Client: The target is an RND transporter.

Target sequence: MKLFNLCAAALFTLLPAVHAAEQGSEATEQAHDTHAQTTSAMSEGEIRKIDRETGKITIKHGPLENLRMPGMTMVFRLAEPGMMEGIKEGDRIRFVAEKREGVYTVTRLEIF

Starting binder sequence: NYLEQLGQYMIQQLQQAEEEEDEDDDEEAMPMIAEMRRNLQRLLRRIQRAGPRRRRELLLRLRTFIDYYQQFLAPYLRRLRRRRNQ

This is the structural model for those sequences.
């Protein structure tokens, strides 16, 4: 058995929460909700083109802070086919984009 | 600076793609490519004029532009060119 490794056995993580609390190790700000912060920043844009056969859209957007992009026009892939439903060129949207496997992908999209 | 040289190379490639534009090309693709080229040109000019701290911030943005180009635009331009030469 050559693949016999501890996989995730190294869990001696008894952590620190014990030492905390003393100096605003920045966290004191009420919420250990950093997870939401890393994934929730929505950007605004306008759909310039929809390519329904390839599942891609062209969005003229404002700044994308999570990607360090200024406002510009970019092509994105849609993460799910269902996102194609109900959108049209000219729609103003809020969306979340991320880079997945080297492809800039819209993972959430809302018309407003 | 190496990132700036890459930026200039990307500008040349985008400019070439604009010159090879065909009327059959995607109507939104060429305006998007031109916008990217102009943004890169402006960014490089800002980097040349910036002081040390601001230069560092602008170079981070340039790295992001390079990443997008390598991951998306370059492959797209190759496919577009291949279709024209067919």
């Amino acid at each position: 058995m050559k693949l016999f490794n501890l996989c995730a056995a190294a869990l001696f993580t008894l952590l620190p929460a014990v030492h905390a609390a003393e100096q605003g190790s920045e966290a004191t700000e009420q919420a250990h909700d950093t997870h939401a912060q890393t994934t929730s920043a929505m950007s605004e844009g306008e759909i310039r083109k929809i390519d329904r056969e390839t599942g891609k859209i062209t969005i003229k957007h404002g700044p994308l802070e999570n990607l360090r992009m200024p406002g510009m026009t970019m092509v994105f892939r849609l993460a799910e086919p269902g996102m194609m439903e109900g959108i049209k060129e000219g729609d103003r949207i809020r969306f979340v984009a991320e880079k997945r496997e080297g492809v800039y992908t819209v993972t959430r999209l809302e018309i407003f | 600076n190496y990132l700036e040289q890459l930026g200039q190379y990307m500008i040349q490639q985008l400019q070439q793609a604009e010159e090879e534009e065909d009327e059959d090309d995607d109507e939104e693709a060429m305006p998007m490519i031109a916008e990217m080229r102009r943004n890169l040109q402006r960014l490089l000019r800002r980097i040349q004029r910036a002081g040390p701290r601001r230069r560092r911030e602008l170079l981070l943005r340039l790295r992001t532009f390079i990443d997008y180009y390598q991951q998306f635009l370059a492959p797209y331009l190759r496919r577009l060119r291949r279709r024209r030469n067919q």

Consultant: Every structure and binding outcome here comes from prediction, not measurement.

Client: Is my colleague right that the binder's p.Tyr68Gln variant binds more poorly than the starting design?

Consultant: Yes, predicted binding is weaker. Tyr68, in binder helix 3, lies against target Met69, Met74 and Tyr104 and hydrogen-bonds to the backbone of target Val75. With glutamine, the binder has no reliable placement, plausibly because a flexible amide cannot fill the ring's hydrophobic site. The starting design remains the parent.

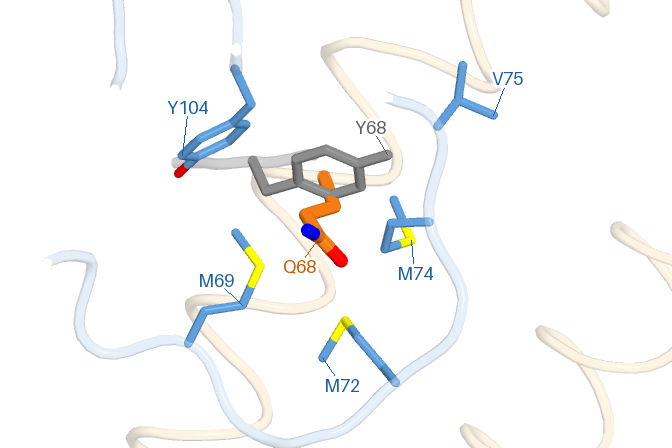
Binder p.Tyr68Gln, with the old side chain gray, the new one orange, and target residues including Met69, Met74 and Tyr104 blue. These views use one predicted model apiece and draw its polar contacts as dashes; the text goes by what most predictions agree on, which may be fewer bonds.

Client: Assume p.Asp26Tyr is introduced. Is binding predicted to drop?

Consultant: No, it is predicted to stay about level, and the parent stays. Asp26, in a binder loop, forms a salt bridge with target Lys49. Tyrosine finds no lasting contact and the binder shifts, so that bridge appears dispensable.

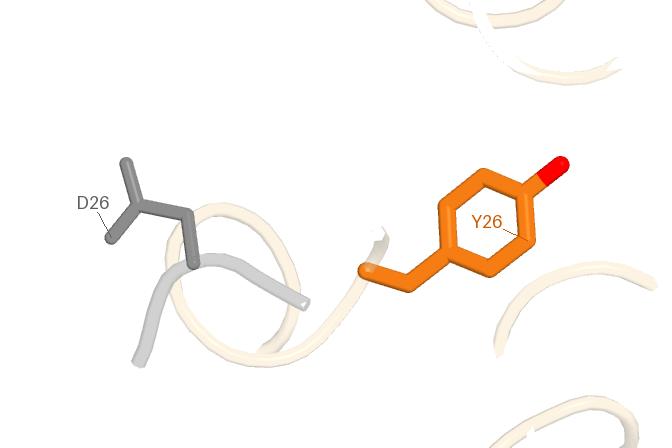
Binder p.Asp26Tyr, with the old binder laid onto the new pose and no target residue close enough to draw.

Client: Is p.Gln71Ile predicted to strengthen or weaken binding?

Consultant: It is predicted to weaken it. Gln71 in binder helix 3 only grazes target Lys99 and Gly102, yet the isoleucine design cannot be placed with confidence. Such light contacts do not explain the loss, though a polar side chain may suit this spot.

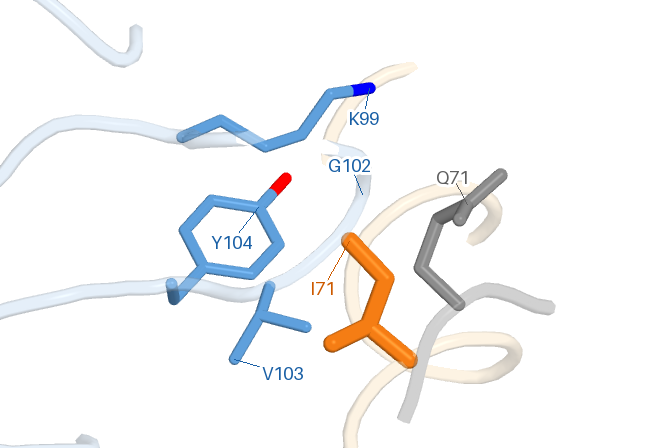
Binder p.Gln71Ile laid onto the earlier pose, near target Lys99, Gly102, Val103 and Tyr104.

Client: Can I order p.Leu6Met with p.Ala29Met without worrying about losing binding?

Consultant: Binding is expected to improve, and this design becomes the parent. Neither binder position, 6 in helix 1 or 29 in helix 2, holds a consistent target contact before or after. Binder Gln71 newly rests against target Tyr104, so the effect may be indirect, and neither substitution can take the credit alone.

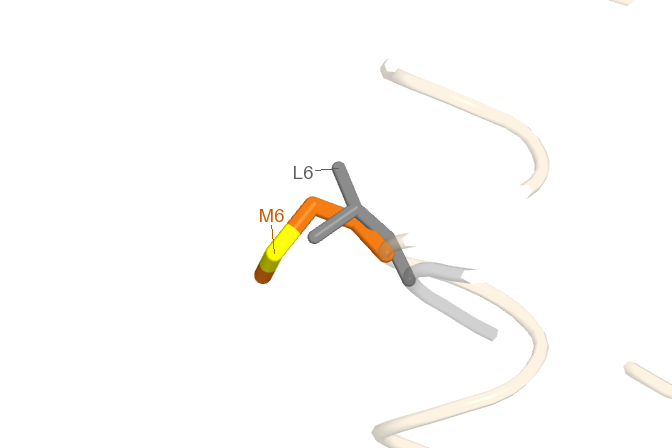
Binder p.Leu6Met, with no target residue near enough to show.

Client: Does binding survive p.Glu35Thr with p.Thr64Met intact?

Consultant: No, predicted binding weakens greatly. Glu35 in binder helix 2 touches target Met72 and hydrogen-bonds to the backbone of target Thr73, while Thr64 in binder helix 3 meets target Met69. The variant has no dependable pose. Threonine may be too short at 35, or methionine too bulky at 64; this pair cannot separate them.

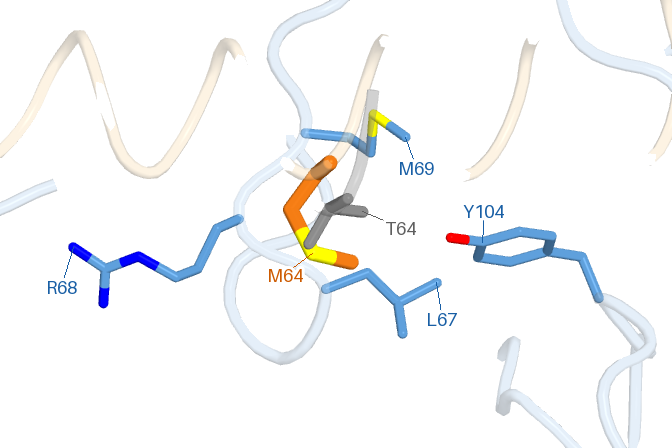
Binder p.Thr64Met beside target Leu67, Arg68, Met69 and Tyr104.

Client: My colleague thinks p.Glu28Val binds more poorly than the parent. Is that true?

Consultant: No, it is predicted to bind far more strongly, and becomes the parent. Glu28 in binder helix 2 lies against target Lys49, whereas valine only brushes target Arg48, Lys49 and Thr58. The gains come elsewhere: binder Met29 reaches target Val75, and binder Phe72 reaches target Lys56 and Phe76. A smaller, uncharged residue may let these side chains settle closer.

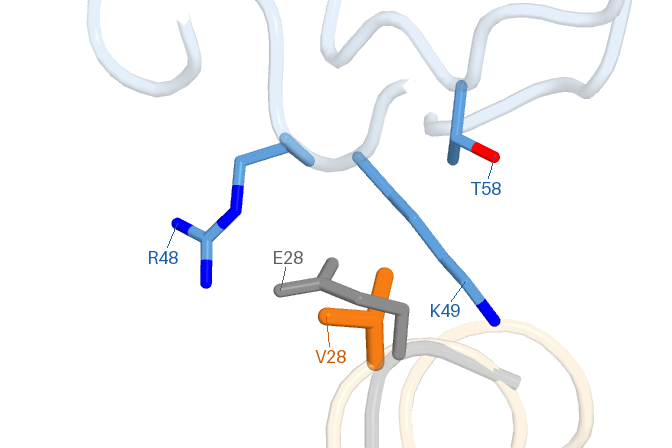
Binder p.Glu28Val near target Arg48, Lys49 and Thr58, with the old binder laid onto the new pose.

Client: Suppose p.Glu57Lys and p.Asp67Tyr go in together. Does predicted binding drop?

Consultant: Yes, it is predicted to drop sharply, leaving no credible pose. In binder helix 3, Glu57 has no stable target partner, but Asp67 forms a salt bridge with target Lys99 and a hydrogen bond with target Tyr104. Losing that carboxylate seems the likelier cause, although neither substitution is isolated.

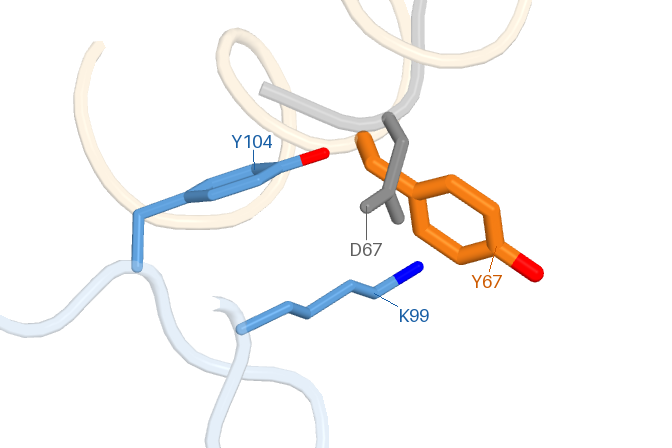
Binder p.Asp67Tyr beside target Lys99 and Tyr104.

Client: Would p.Phe72Asn strengthen or weaken binding?

Consultant: The prediction is weaker binding. Phe72 in binder helix 3 covers target Lys56, Val75, Phe76 and Tyr104; asparagine merely skims Val75 and Tyr104. Binder Met29 also loses target Val75. Despite new contacts elsewhere, a small polar group seems a poor replacement for the broad ring.

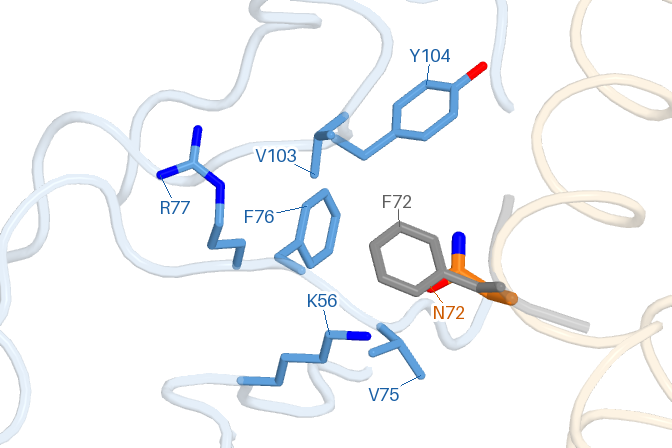
Binder p.Phe72Asn among target Lys56, Val75, Phe76 and Tyr104.

Client: Can I order p.Leu60Gln without risking binding?

Consultant: Binding is expected to hold steady, and the parent is kept. Leu60 in binder helix 3 leans on target Arg68, which glutamine scarcely reaches. That packing apparently contributes little.

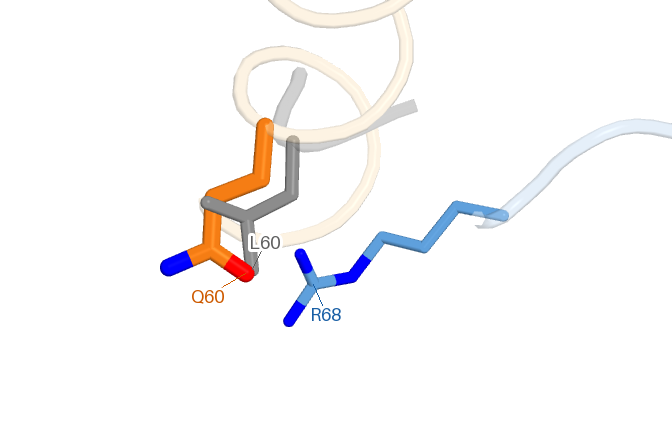
Binder p.Leu60Gln beside target Arg68.

Client: Does binding come through p.Val28Glu with p.Asp67Glu intact?

Consultant: No, modelled binding is far weaker. Binder Glu28 forms a salt bridge with target Lys49, and binder Glu67 keeps the bonds to target Lys99 and Tyr104. However, binder Met29, Gln71 and Phe72 lose packing against target Val75, Tyr104 and Lys56, respectively. Undoing the valine could account for the loss by itself, so Glu67 cannot be judged.

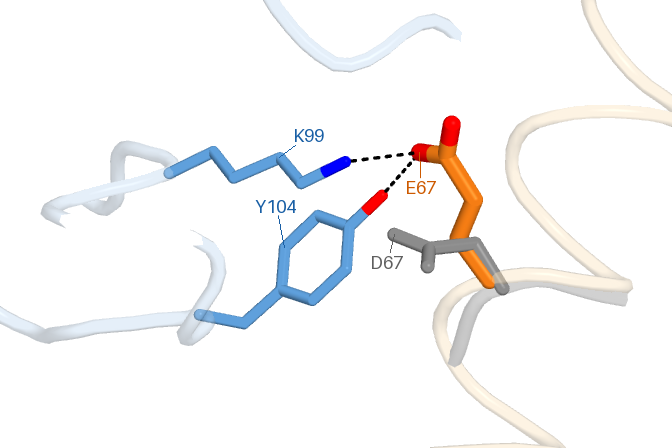
Binder p.Asp67Glu beside target Lys99 and Tyr104.

Client: Is p.Phe65Met a poorer binder than the parent, as my colleague suspects?

Consultant: Yes, far poorer by prediction. Phe65 in binder helix 3 sits against target Met69 and Pro70, and methionine retains only Pro70. The binder shifts, gaining a salt bridge from its Glu35 to target Lys60 but losing packing elsewhere. The ring may help set the binder's orientation.

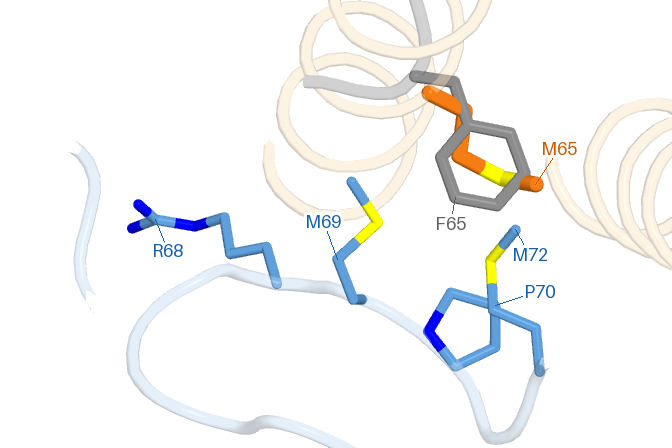
Binder p.Phe65Met near target Arg68, Met69, Pro70 and Met72.

Client: Assume p.Tyr68Glu is introduced. Is binding predicted to fall?

Consultant: Yes, it is predicted to fall steeply, with no convincing pose. Glutamate removes the ring that meets target Met69, Met74 and Tyr104, along with the hydrogen bond to target Val75. Burying a charge among those side chains is probably costly too.

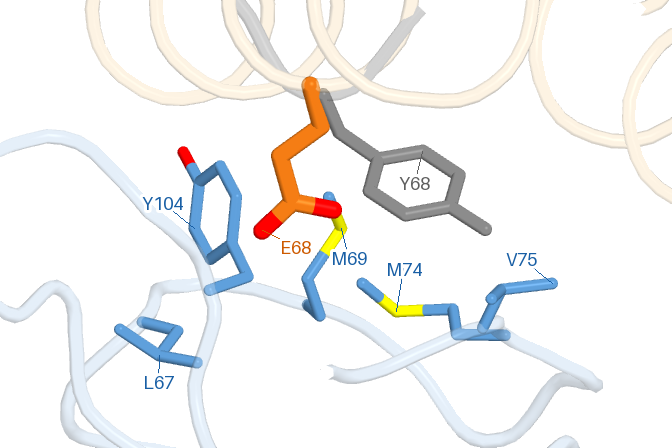
Binder p.Tyr68Glu laid onto the earlier pose, among target Met69, Met74, Val75 and Tyr104.

Client: Does p.Asn39Trp with p.Tyr68Val strengthen or weaken binding?

Consultant: It is predicted to weaken it greatly, and the binder's placement becomes uncertain. Asn39 in binder helix 2 lightly touches target Pro70, Gly71 and Met72, where tryptophan might crowd. Valine at binder position 68 lacks tyrosine's reach and hydroxyl. The earlier losses at 68 make it a suspect, but either substitution could contribute.

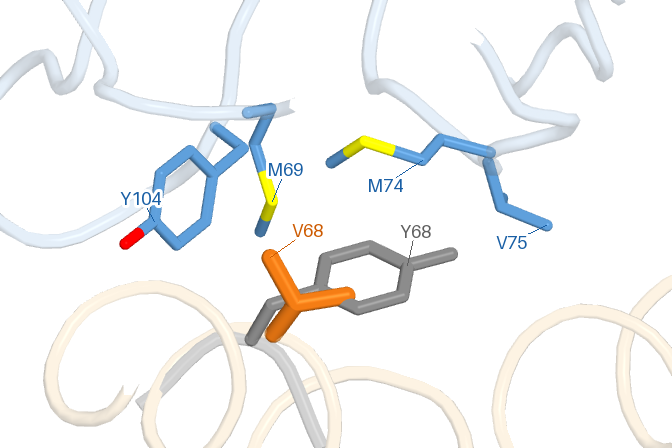
Binder p.Tyr68Val laid onto the earlier pose, among target Met69, Met74, Val75 and Tyr104.

Client: Could I order p.Glu57Ile and keep binding?

Consultant: Yes, predicted binding is about the same, so the parent stands. Neither side chain at this helix 3 position consistently engages the target, which may explain the tolerance. It also strengthens the suspicion that p.Asp67Tyr drives the loss in the earlier pair.

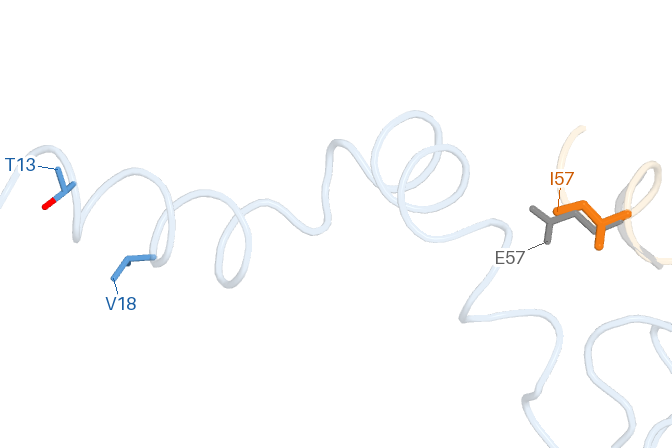
Binder p.Glu57Ile with target Thr13 and Val18.

Client: Does binding survive p.Thr64Ala intact?

Consultant: Yes, and it is predicted to improve, making this the parent. Binder Thr64 presses against target Met69 and Tyr104; alanine instead hydrogen-bonds to Tyr104 through its backbone. Binder Arg61 gains a hydrogen bond to the backbone of target Arg68. A smaller side chain may allow a closer fit, outweighing the hydrogen bonds lost from binder Glu35 to target Thr73 and binder Asp67 to target Tyr104.

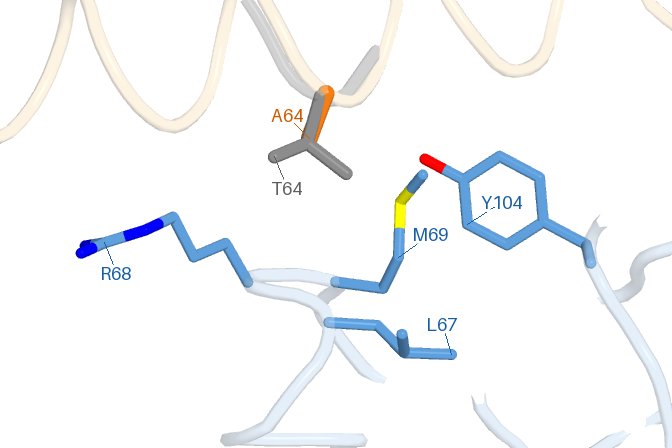
Binder p.Thr64Ala beside target Leu67, Arg68, Met69 and Tyr104.

Client: My colleague expects p.Tyr68Met with p.Gln71Ile to bind more poorly than the parent. Do you agree?

Consultant: Yes, predicted binding is much poorer, with no trustworthy pose. In this parent, binder Gln71 hydrogen-bonds to the backbones of target Gly102 and Tyr104, as binder Tyr68 does to that of target Val75. Neither replacement side chain can donate such bonds, though their shares of the loss are unclear.

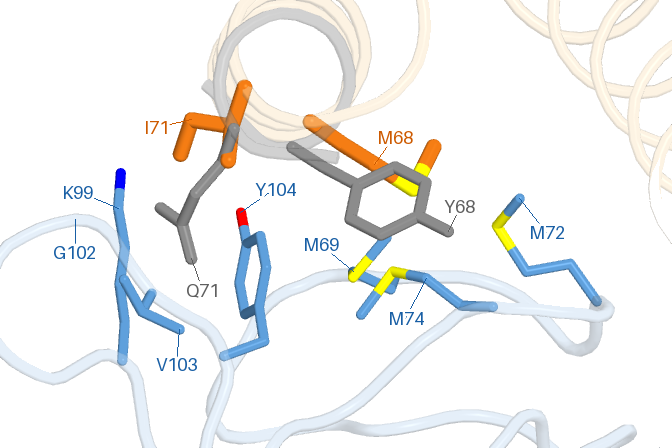
Binder p.Tyr68Met and p.Gln71Ile near target Met69, Met74, Gly102 and Tyr104.

Client: Suppose p.Ala64Val is introduced. Is binding predicted to drop?

Consultant: Yes, a large drop is predicted. Valine contacts target Met69 and Tyr104 much as threonine does. The hydrogen bonds from binder Glu35 and Asp67 return, but both backbone bonds gained with alanine disappear. A branched side chain may hold helix 3 away from the target.

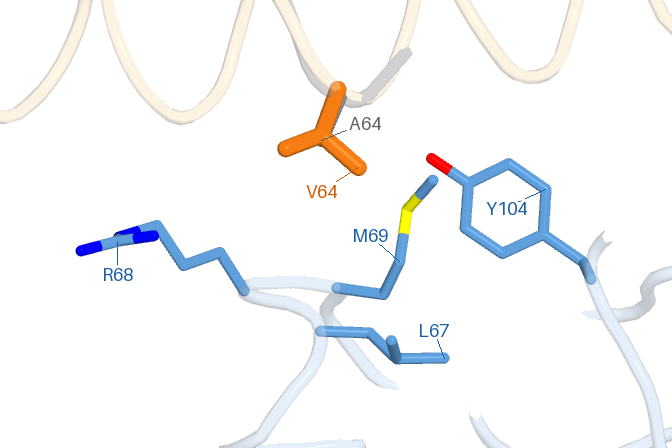
Binder p.Ala64Val beside target Leu67, Arg68, Met69 and Tyr104.

Client: Is p.Phe65Val predicted to strengthen or weaken binding?

Consultant: It is predicted to weaken it. Binder Phe65 now spans target Met69, Pro70 and Met72, while valine reaches only Pro70. The binder moves, and although its Glu35 gains contacts, its Arg61, Ala64 and Gln71 lose hydrogen bonds. As with methionine, hydrophobicity without the ring seems insufficient.

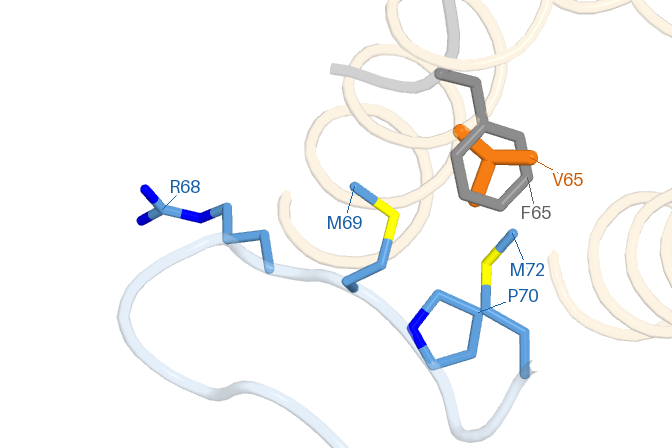
Binder p.Phe65Val near target Arg68, Met69, Pro70 and Met72.

Client: Can I order p.Tyr68Met alone without worrying about losing binding?

Consultant: No, binding is expected to drop greatly. Methionine keeps contact with target Met69, Met74 and Tyr104 and adds target Met72, but loses the hydrogen bond to the backbone of target Val75. Binder Arg61 and Phe65 also lose contacts. Tyrosine's rigid shape, its hydroxyl or both probably matter.

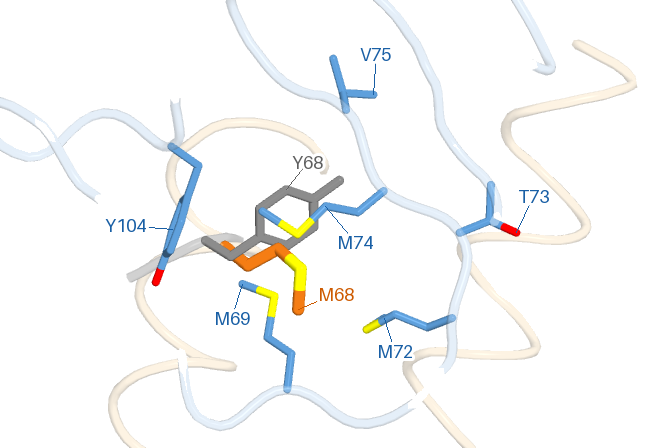
Binder p.Tyr68Met among target Met69, Met72, Met74, Val75 and Tyr104.

Client: Which design ranks best overall?

Consultant: The one carrying p.Leu6Met, p.Glu28Val, p.Ala29Met and p.Thr64Ala. It is predicted to bind far better than the start, with a confidently modelled interface.

Final sequence: NYLEQMGQYMIQQLQQAEEEEDEDDDEVMMPMIAEMRRNLQRLLRRIQRAGPRRRRELLLRLRAFIDYYQQFLAPYLRRLRRRRNQ

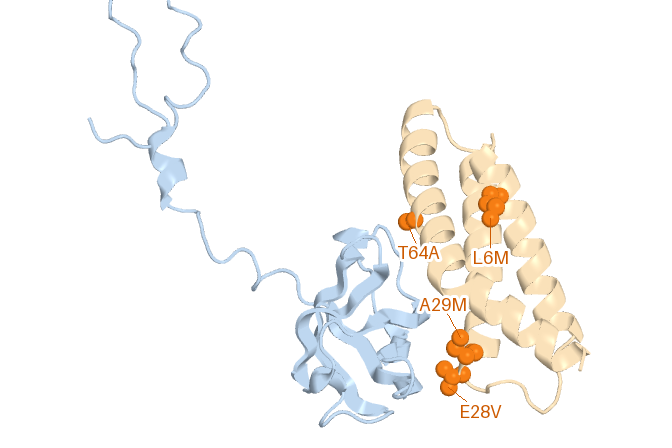
The final complex, with the target pale blue, the binder pale orange and side chains that differ from the start as orange spheres.

Client: What does this target want from a binder?

Consultant: The predictions favor an aromatic face on binder helix 3: Phe65 against target Met69, Pro70 and Met72; Tyr68 against target Met69, Met74 and Tyr104, bonded to the Val75 backbone; and Phe72 over target Val75 and Phe76. Around these, they favor a small alanine at binder position 64, glutamine at 71 for hydrogen bonds to the target backbone, and probably an acidic residue at 67 facing target Lys99.

On binder helix 2, they favor valine over glutamate at 28. Binder Met29 and Met32 rest on target Val75, and binder Glu35 bonds to the backbone of target Thr73, though no design isolates their contributions. Binder positions 26, 57 and 60 tolerate the substitutions tried.

The predictions argue against trading those rings for polar or aliphatic side chains, adding bulk at binder position 64, or putting isoleucine at 71. Extra salt bridges do not rescue predicted binding in the designs that lose this close packing.